# Designing a nanobody against a DinB family protein

The target is a DinB family protein from Bacteroidota.

Target sequence: MGIKQSFLTEFEKEIASTKKLIACIPNDKWDWKPHEKSMSLGELAKHITELTSWTANITEKDKLNFHTDYAPLTATTAAELLDLLDQYQALCKNALENFDDNRWMENWALTAGDHVIANLPKVVANRFIVNNHIYHHRGQLSVYLRILDVPIPGMYGPSADESKKSL

Starting nanobody, numbered sequentially along the chain: QVQLQESGGGLVQAGGSLRLSCAASGYIPRNTQMGWYRQAPGKEREFVAAITWDGKTDYADSVKGRFTISRDNAKNTVYLQMNSLKPEDTAVYYCAALDLDEYHFRYWGQGTQVTVSS

Predicted complex (target, then binder):
């Protein structure tokens, strides 16, 4: 199994899990924060959603510049984010399928104008900047929802809100 | 709670000038790039100008030579001087704080309307 097929398998499974959690967001709590230094529920959800699209940039481009290559999301509902995740799923699946596995060690840069935030091999960027970063924030999202008394789905096993089958 | 408050928008004739201000209430980490974005009706929000705490600046090509971003660290305030305004500069202008350590826009202001009449 090549690296792109491993990432594609991971992406399809993990975006399905991300969608299940995003679908749980109560829209009337969009601006709620657990702490003044934390992102709001809506900001966190938007950040998870926008990171999902970065796999396409990493595989198809050599740089993401926040000043020229980035349009911030203005979504105010979970339904809008789910629509975006569907679009990003199709975009990133196509990008990974067409990617040449020999290019994973080519550099990709994250910049803000002339400021270089990161300059990493594409394989490292897709692992750390995108996938691991999403999973980190998705863990935060599940805690946000728990604090708000929203039942949450299991990610890698059942949640406390899911009953075991008696068999 | 950190809040970004824009001011200085309004109606101005083409060729005129406006100065926008963005006052931050609360803590802004040193590794934050402050900037201005704008959104015209029916268009996506677009970059205008940015400044780091040490004074390094960047501008969209459409505003180079006409707009100047500056900051006053003592007042925790960022300014956008807009000269030679054109009708295509008409938009809502948003102040934003880009967290360079967490790779996301941490704060957005509510926006201030700039309208340039021909």
């Amino acid at each position: 199994m090549g690296i792109k097929q491993s990432f594609l398998t991971e992406f399809e499974k993990e975006i399905a899990s991300t969608k299940k959690l995003i679908a749980c967001i109560p829209n009337d709590k969009w601006d709620w924060k657990p702490h003044e230094k934390s992102m709001s529920l809506g900001e966190l959800a938007k950040h998870i959603t926008e990171l999902t699209s970065w796999t396409a940039n990493i595989t198809e481009k050599d740089k993401l510049n926040f000043h020229t290559d980035y349009a911030p999301l203005t979504a105010t509902t979970a339904a809008e984010l789910l629509d975006l995740l569907d679009q990003y799923q199709a975009l990133c699946k196509n990008a990974l399928e067409n990617f040449d596995d020999n290019r994973w060690m080519e550099n990709w840069a994250l910049t803000a104008g002339d400021h270089v935030i990161a300059n990493l091999p594409k394989v490292v960027a897709n692992r750390f900047i995108v996938n691991n970063h999403i999973y980190h924030h998705r863990g935060q999202l599940s805690v946000y929802l728990r604090i708000l008394d929203v039942p949450i789905p299991g990610m890698y096993g059942p949640s406390a809100d899911e009953s075991k089958k008696s068999l | 709670q950190v809040q970004l408050q824009e001011s200085g928008g309004g109606l101005v004739q083409a060729g005129g000038s406006l100065r926008l201000s963005c006052a931050a209430s609360g803590y802004i980490p040193r590794n934050t790039q402050m900037g201005w974005y704008r959104q015209a009706p029916g268009k996506e929000r677009e970059f205008v100008a940015a400044i780091t705490w040490d004074g390094k600046t960047d501008y969209a090509d459409s505003v180079k030579g006409r707009f100047t971003i500056s900051r006053d660290n003592a007042k925790n305030t960022v300014y956008l001087q807009m000269n030679s305004l054109k009708p295509e500069d008409t938009a809502v202008y948003y102040c934003a704080a880009l967290d360079l350590d967490e790779y996301h826009f941490r704060y957005w202001g509510q926006g201030t309307q700039v309208t340039v009449s021909s």

All structures and binding outcomes here are computed predictions, and none has been measured.

## Trial 1

Does E102->D in CDR3 enhance affinity over the starting design?

Prediction: Yes, affinity is enhanced, and the change is kept. E102 only grazes target H47 and H133, whereas D102 hydrogen-bonds to target H133 and H137 and makes a backbone hydrogen bond with H47. The shorter side chain probably positions its carboxylate better among these histidines. Binder Y27 and R106 also gain packing against target K37 and M39, respectively.

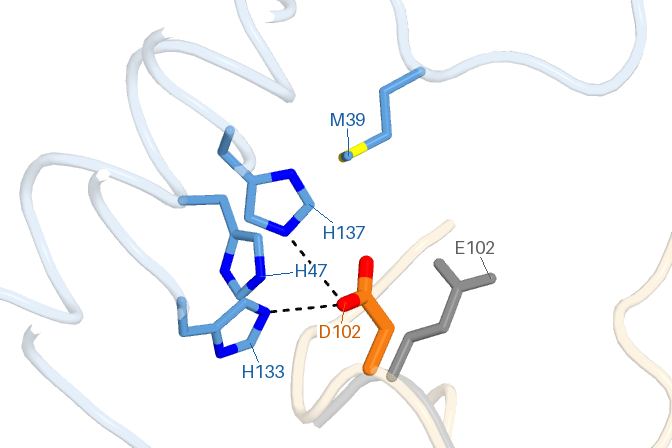
E102->D near target H47, H133 and H137, with the old side chain gray, the new one orange and target residues blue. The close-ups each come from a single predicted structure, whose polar contacts are dashed; the text follows the consensus of the predictions, so the two can differ.

## Trial 2

Would you expect L98->D in CDR3 to destabilise the complex?

Prediction: Yes, it is likely much less stable. Both side chains touch target F66, but a charged aspartate is presumably a poorer partner for that ring. The nanobody shifts, and its L100 loses target H115.

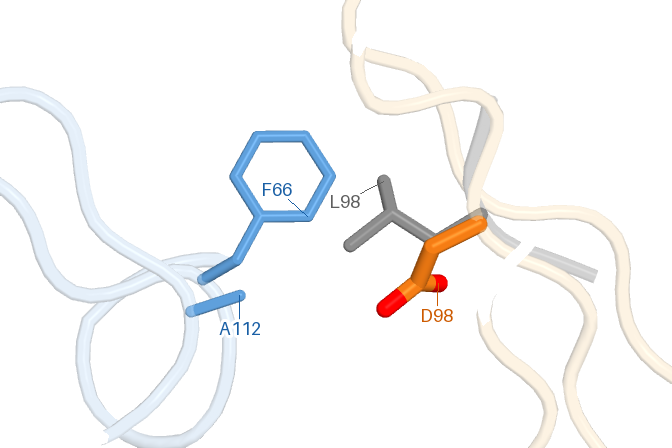
L98->D beside target F66 and A112.

## Trial 3

Does binding rise after Y27->R in CDR1 + L98->E + D102->N + Y107->S in CDR3?

Prediction: No, it falls sharply. Binder R27 loses target K37, E98 trades target F66 for a hydrogen bond to H67, and neutral N102 gives up the histidine hydrogen bonds. Position 107 makes no lasting contact either way. The nanobody moves, and no single change can be blamed.

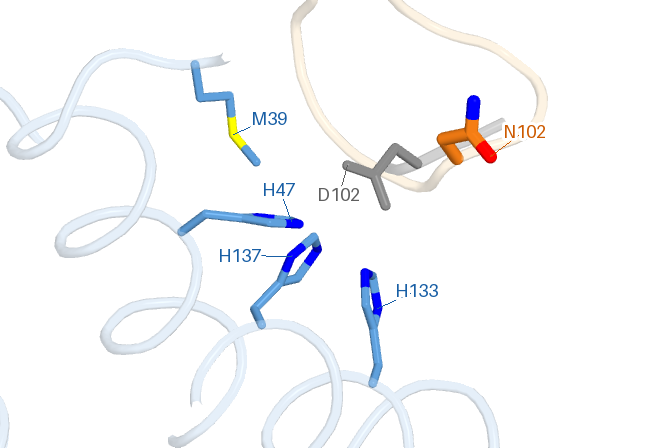
D102->N with target H47, H133 and H137.

## Trial 4

What is the expected binding outcome of Y27->I in CDR1?

Prediction: Probably diminished binding. Tyrosine lies against target K37, perhaps using its flat ring to cover the lysine's carbon chain, while isoleucine makes no lasting contact. Binder D102 also loses its hydrogen bond to target H137.

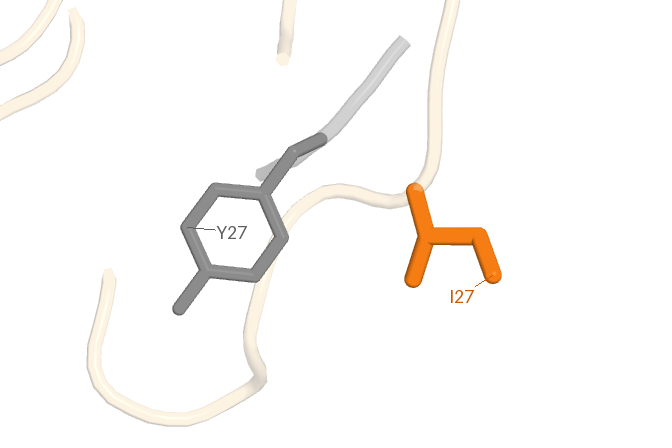
Y27->I, with the old binder overlaid on the new pose and no target residue near enough to draw.

## Trial 5

Does L100->I + D102->R + F105->N + Y107->W, all in CDR3, favour or disfavour binding?

Prediction: It strongly disfavours binding. Binder I100 keeps target H115 but loses I117, R102 leaves the histidines, N105 abandons target F66 and Y70, and W107 finds no partner. The nanobody repositions, plausibly because polar and hydrophobic anchors go together.

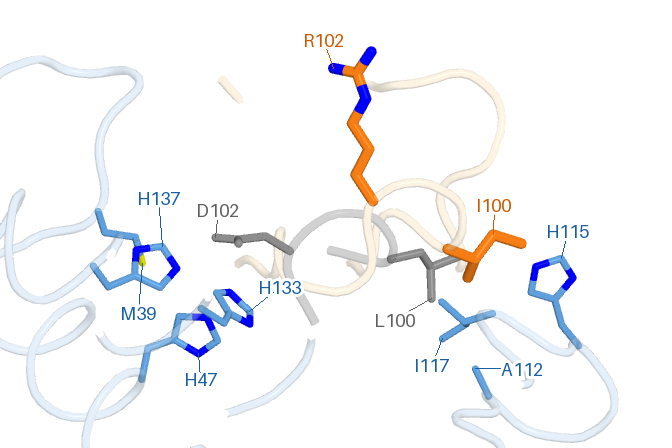
L100->I + D102->R with target H47, H115, I117, H133 and H137.

## Trial 6

Does R106->Y in CDR3 enhance affinity over the best design so far?

Prediction: No, affinity is diminished. Tyrosine keeps the contact with target M39 and removes a positive charge near target K33. However, it loses arginine's hydrogen bonds to the backbone of target K37 and S38, which appear to matter more.

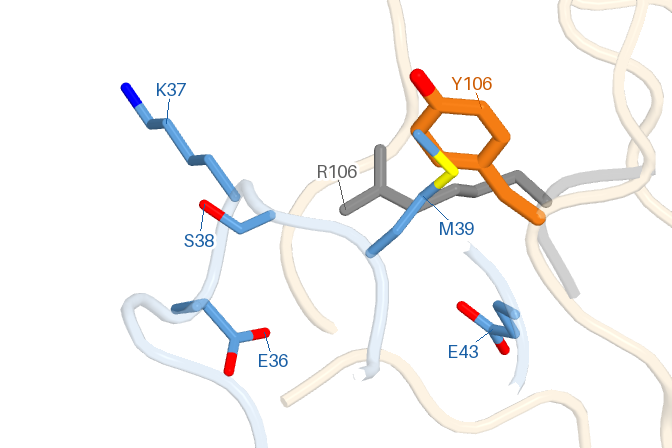
R106->Y beside target K37, S38, M39 and E43.

## Trial 7

Would you expect A50->I in CDR2 + Y103->L in CDR3 to destabilise the complex?

Prediction: Yes, severely, and no reliable binding arrangement emerges. Binder Y103 normally nestles among target W54, L110, I117, I129 and H133, while A50 just brushes target H67. Leucine may underfill the first site, or isoleucine may crowd the second.

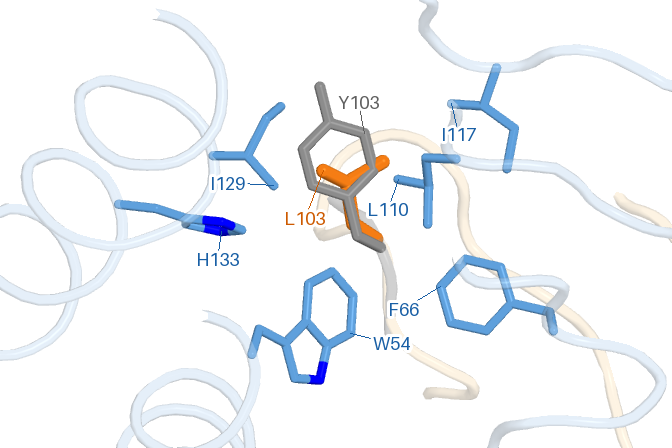
Y103->L among target W54, L110, I117, I129 and H133.

## Trial 8

Does binding rise after A50->K in CDR2 + L98->Q + R106->M + Y107->I in CDR3?

Prediction: No, it falls steeply. The model cannot place the nanobody with confidence, so the new contacts are unknown. Possible costs include a bulky lysine near target H67, a polar glutamine beside target F66 and the loss of binder R106's hydrogen bonds.

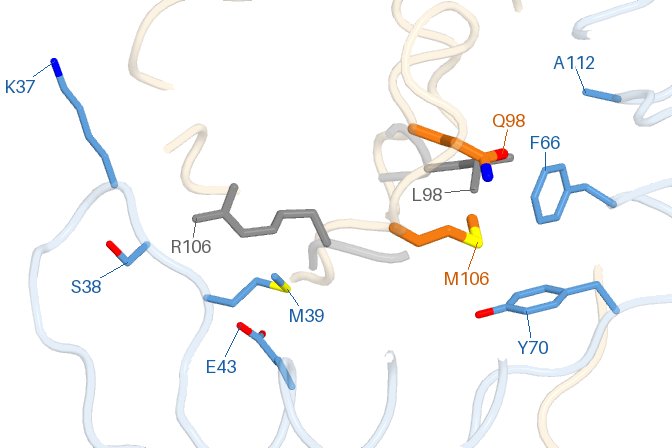
R106->M + L98->Q with target K37, S38, M39 and F66.

## Trial 9

What is the expected binding outcome of Q33->E in CDR1 + D54->E in CDR2?

Prediction: Probably improved binding, so both changes carry forward. Like glutamine, binder E33 hydrogen-bonds to target H67. It also rests against that histidine, but drops a bond to the backbone of target A112. Position 54 stays clear of the target, making E33 the likelier contributor, though neither change is tested alone.

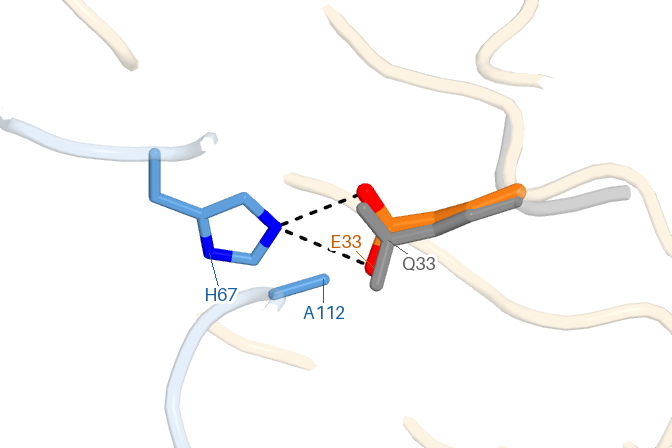
Q33->E beside target H67 and A112.

## Trial 10

Does A50->N in CDR2 favour or disfavour binding?

Prediction: It strongly disfavours binding. Asparagine presses against target H67, which alanine only skims. Binder E33 then switches its hydrogen bond from H67 to target H115, suggesting that extra bulk disturbs a useful pairing.

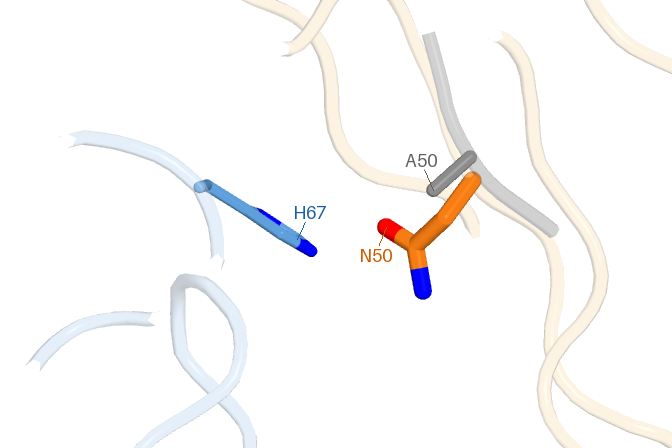
A50->N next to target H67.

## Trial 11

Does Y27->V in CDR1 + H104->N in CDR3 enhance affinity over the best design so far?

Prediction: No, affinity is greatly diminished. Binder V27 loses target K37. H104 sits against target M39 and H47, whereas N104 only grazes H47. Binder D102 also loses its bond to target H137, as with Y27->I alone, so either lost ring may contribute.

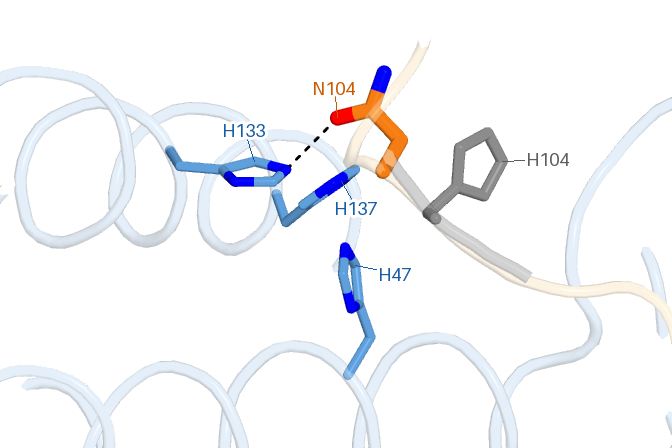
H104->N near target H47, H133 and H137, with the old binder overlaid on the new pose.

## Trial 12

Would you expect Y103->F + R106->Y in CDR3 to destabilise the complex?

Prediction: Yes, it is likely much less stable. Binder F103 keeps tyrosine's partners and adds target F66. Y106 retains target M39 but forfeits the backbone hydrogen bonds and a salt bridge that R106 now makes with target E43. Trial 6 points toward position 106, although the missing hydroxyl at 103 could also matter.

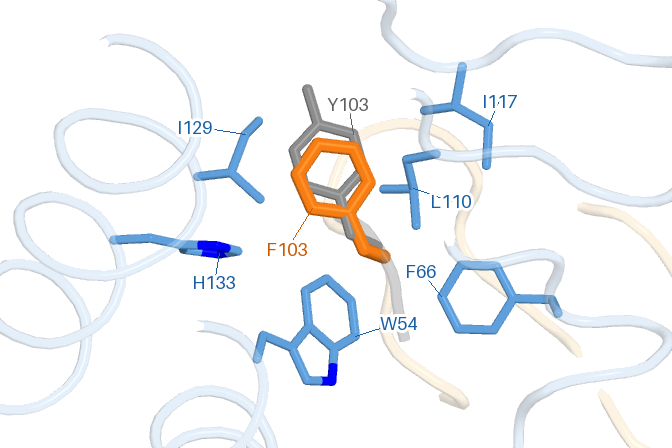
Y103->F among target W54, F66, L110, I117, I129 and H133.

## Trial 13

Does binding rise after Y27->W in CDR1 + D58->E in CDR2 + D102->Y + F105->L in CDR3?

Prediction: No, it drops sharply. Binder W27, Y102 and L105 lose their predecessors' contacts with target K37, the histidine cluster and the F66 and Y70 rings, respectively. Binder E58 keeps a hydrogen bond to target H67 but approaches the like-charged D114. The nanobody shifts, and the individual effects cannot be separated.

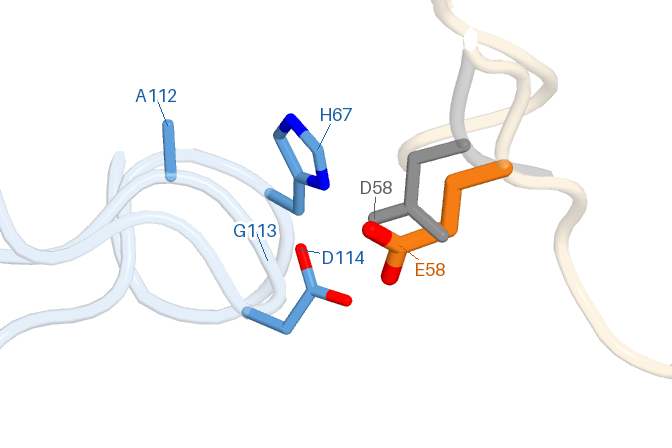
D58->E near target H67, G113 and D114.

## Trial 14

What is the expected binding outcome of Y103->R in CDR3?

Prediction: Probably much weaker binding. Arginine still touches target L110 and I117 but loses W54, I129 and H133. Neighbouring binder D102 loses its bonds to target H133 and H137. A flexible, charged side chain seems ill suited to this largely hydrophobic pocket.

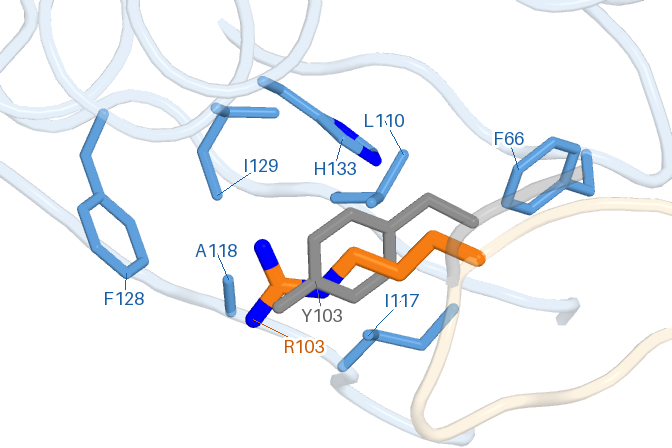
Y103->R with target L110, I117, I129 and H133.

## Trial 15

Does L98->V + F105->Y in CDR3 favour or disfavour binding?

Prediction: It strongly disfavours binding. The shorter V98 loses target F66, and Y105 leaves target F66 and Y70 for M39 as the nanobody resettles. Both changes look conservative, which suggests this aromatic patch demands a close fit.

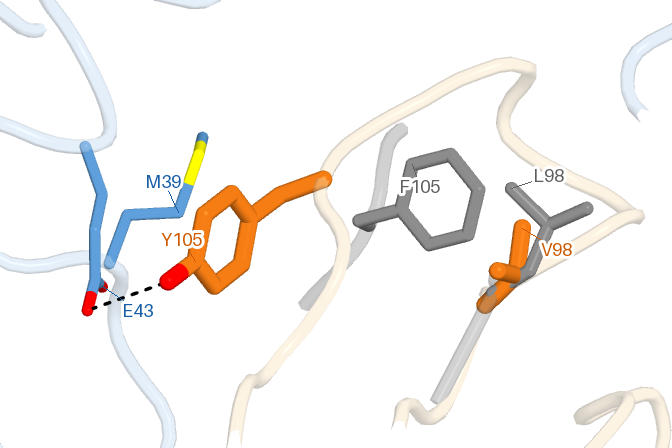
F105->Y + L98->V with target M39 and E43, the old binder overlaid on the new pose.

## Trial 16

Does I28->L + R30->K in CDR1 + W53->R + D58->E in CDR2 enhance affinity over the best design so far?

Prediction: Yes, affinity is enhanced, and all four changes are kept. Positions 28, 30 and 53 make no lasting contact before or after. Binder E58 stops hydrogen-bonding to target H67 but still lies against it, reaches target G113 and bonds to the backbone of D114. That reach may outweigh the like charge of D114, though D58->E is never tested alone and also appears in the unfavourable trial 13.

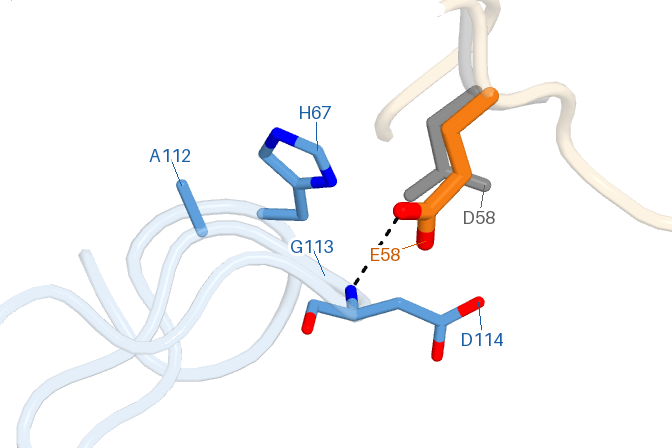
D58->E beside target H67, G113 and D114.

## Trial 17

Would you expect R106->Y in CDR3 to destabilise the updated complex?

Prediction: Yes, and by more than in trial 6. Tyrosine gives up target K37, S38, M39 and E43 for F66 and Y70. The nanobody shifts, and its E58 loses target G113 and D114. The new aromatic contacts apparently cannot replace arginine's polar ones.

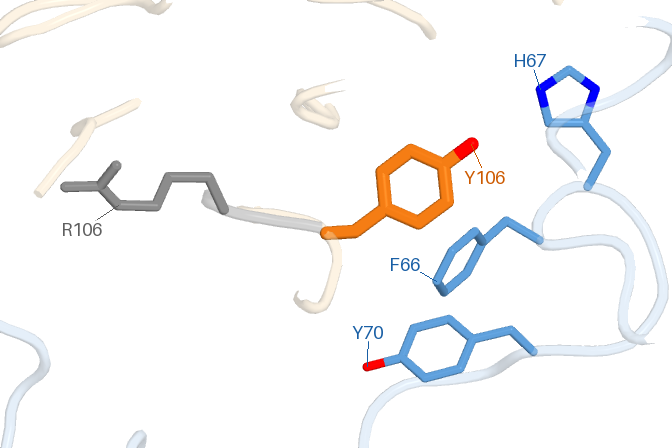
R106->Y with target F66, H67 and Y70, the old binder overlaid on the new pose.

## Trial 18

Does binding rise after E33->N in CDR1 + L98->K + H104->Y + R106->Q in CDR3?

Prediction: No, it falls steeply, leaving no trustworthy model of the complex. The replaced residues engage target H67, F66, H47 and the K37 loop, respectively, so several anchors may be failing at once.

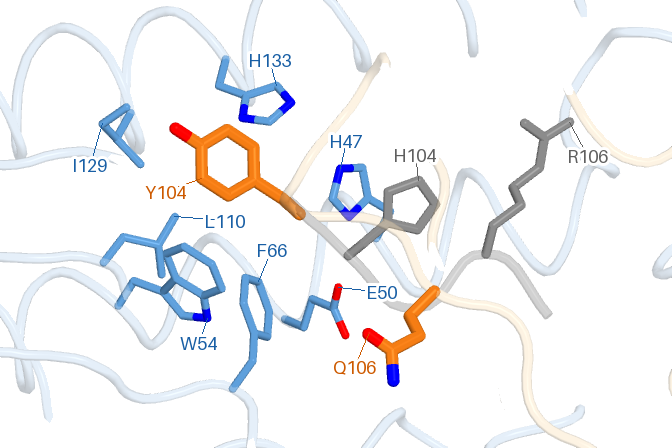
H104->Y + R106->Q with target H47, E50, W54 and F66.

## What this target wants from a binder

The best design overall comes from trial 16 and carries I28->L + R30->K + Q33->E + W53->R + D54->E + D58->E + E102->D. It is predicted to bind far better than the start, with a confidently modelled interface.

Final sequence: QVQLQESGGGLVQAGGSLRLSCAASGYLPKNTEMGWYRQAPGKEREFVAAITREGKTEYADSVKGRFTISRDNAKNTVYLQMNSLKPEDTAVYYCAALDLDDYHFRYWGQGTQVTVSS

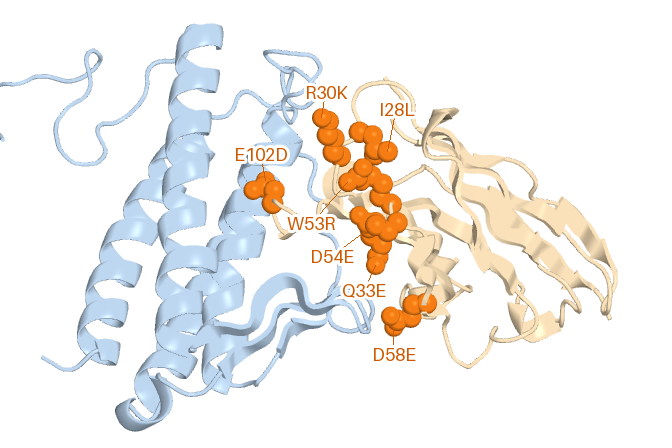
The whole final complex, with the target pale blue, the binder pale orange and side chains that differ from the start as orange spheres.

The predictions favour an interface centred on CDR3. They support a short acid at binder 102 for target H47, H133 and H137, an aromatic ring at 103 for the pocket around target W54, L110, I117 and I129, and arginine at 106 for target E43 and the K37 and S38 backbone. Binder L98 and F105 cover target F66, L100 meets target H115 and I117, and H104 meets target M39 and H47, although of these only L98 is changed alone.

Outside CDR3, the predictions favour binder Y27 against target K37 and a small alanine at 50 near target H67. Glutamates at binder 33 and 58 also appear to suit H67's surroundings, while framework F47 and W108 rest against target H67 and P72, respectively.

The changes they disfavour are charge at binder 98 or 103, extra bulk at 50, and loss of the ring at 27 or the arginine at 106.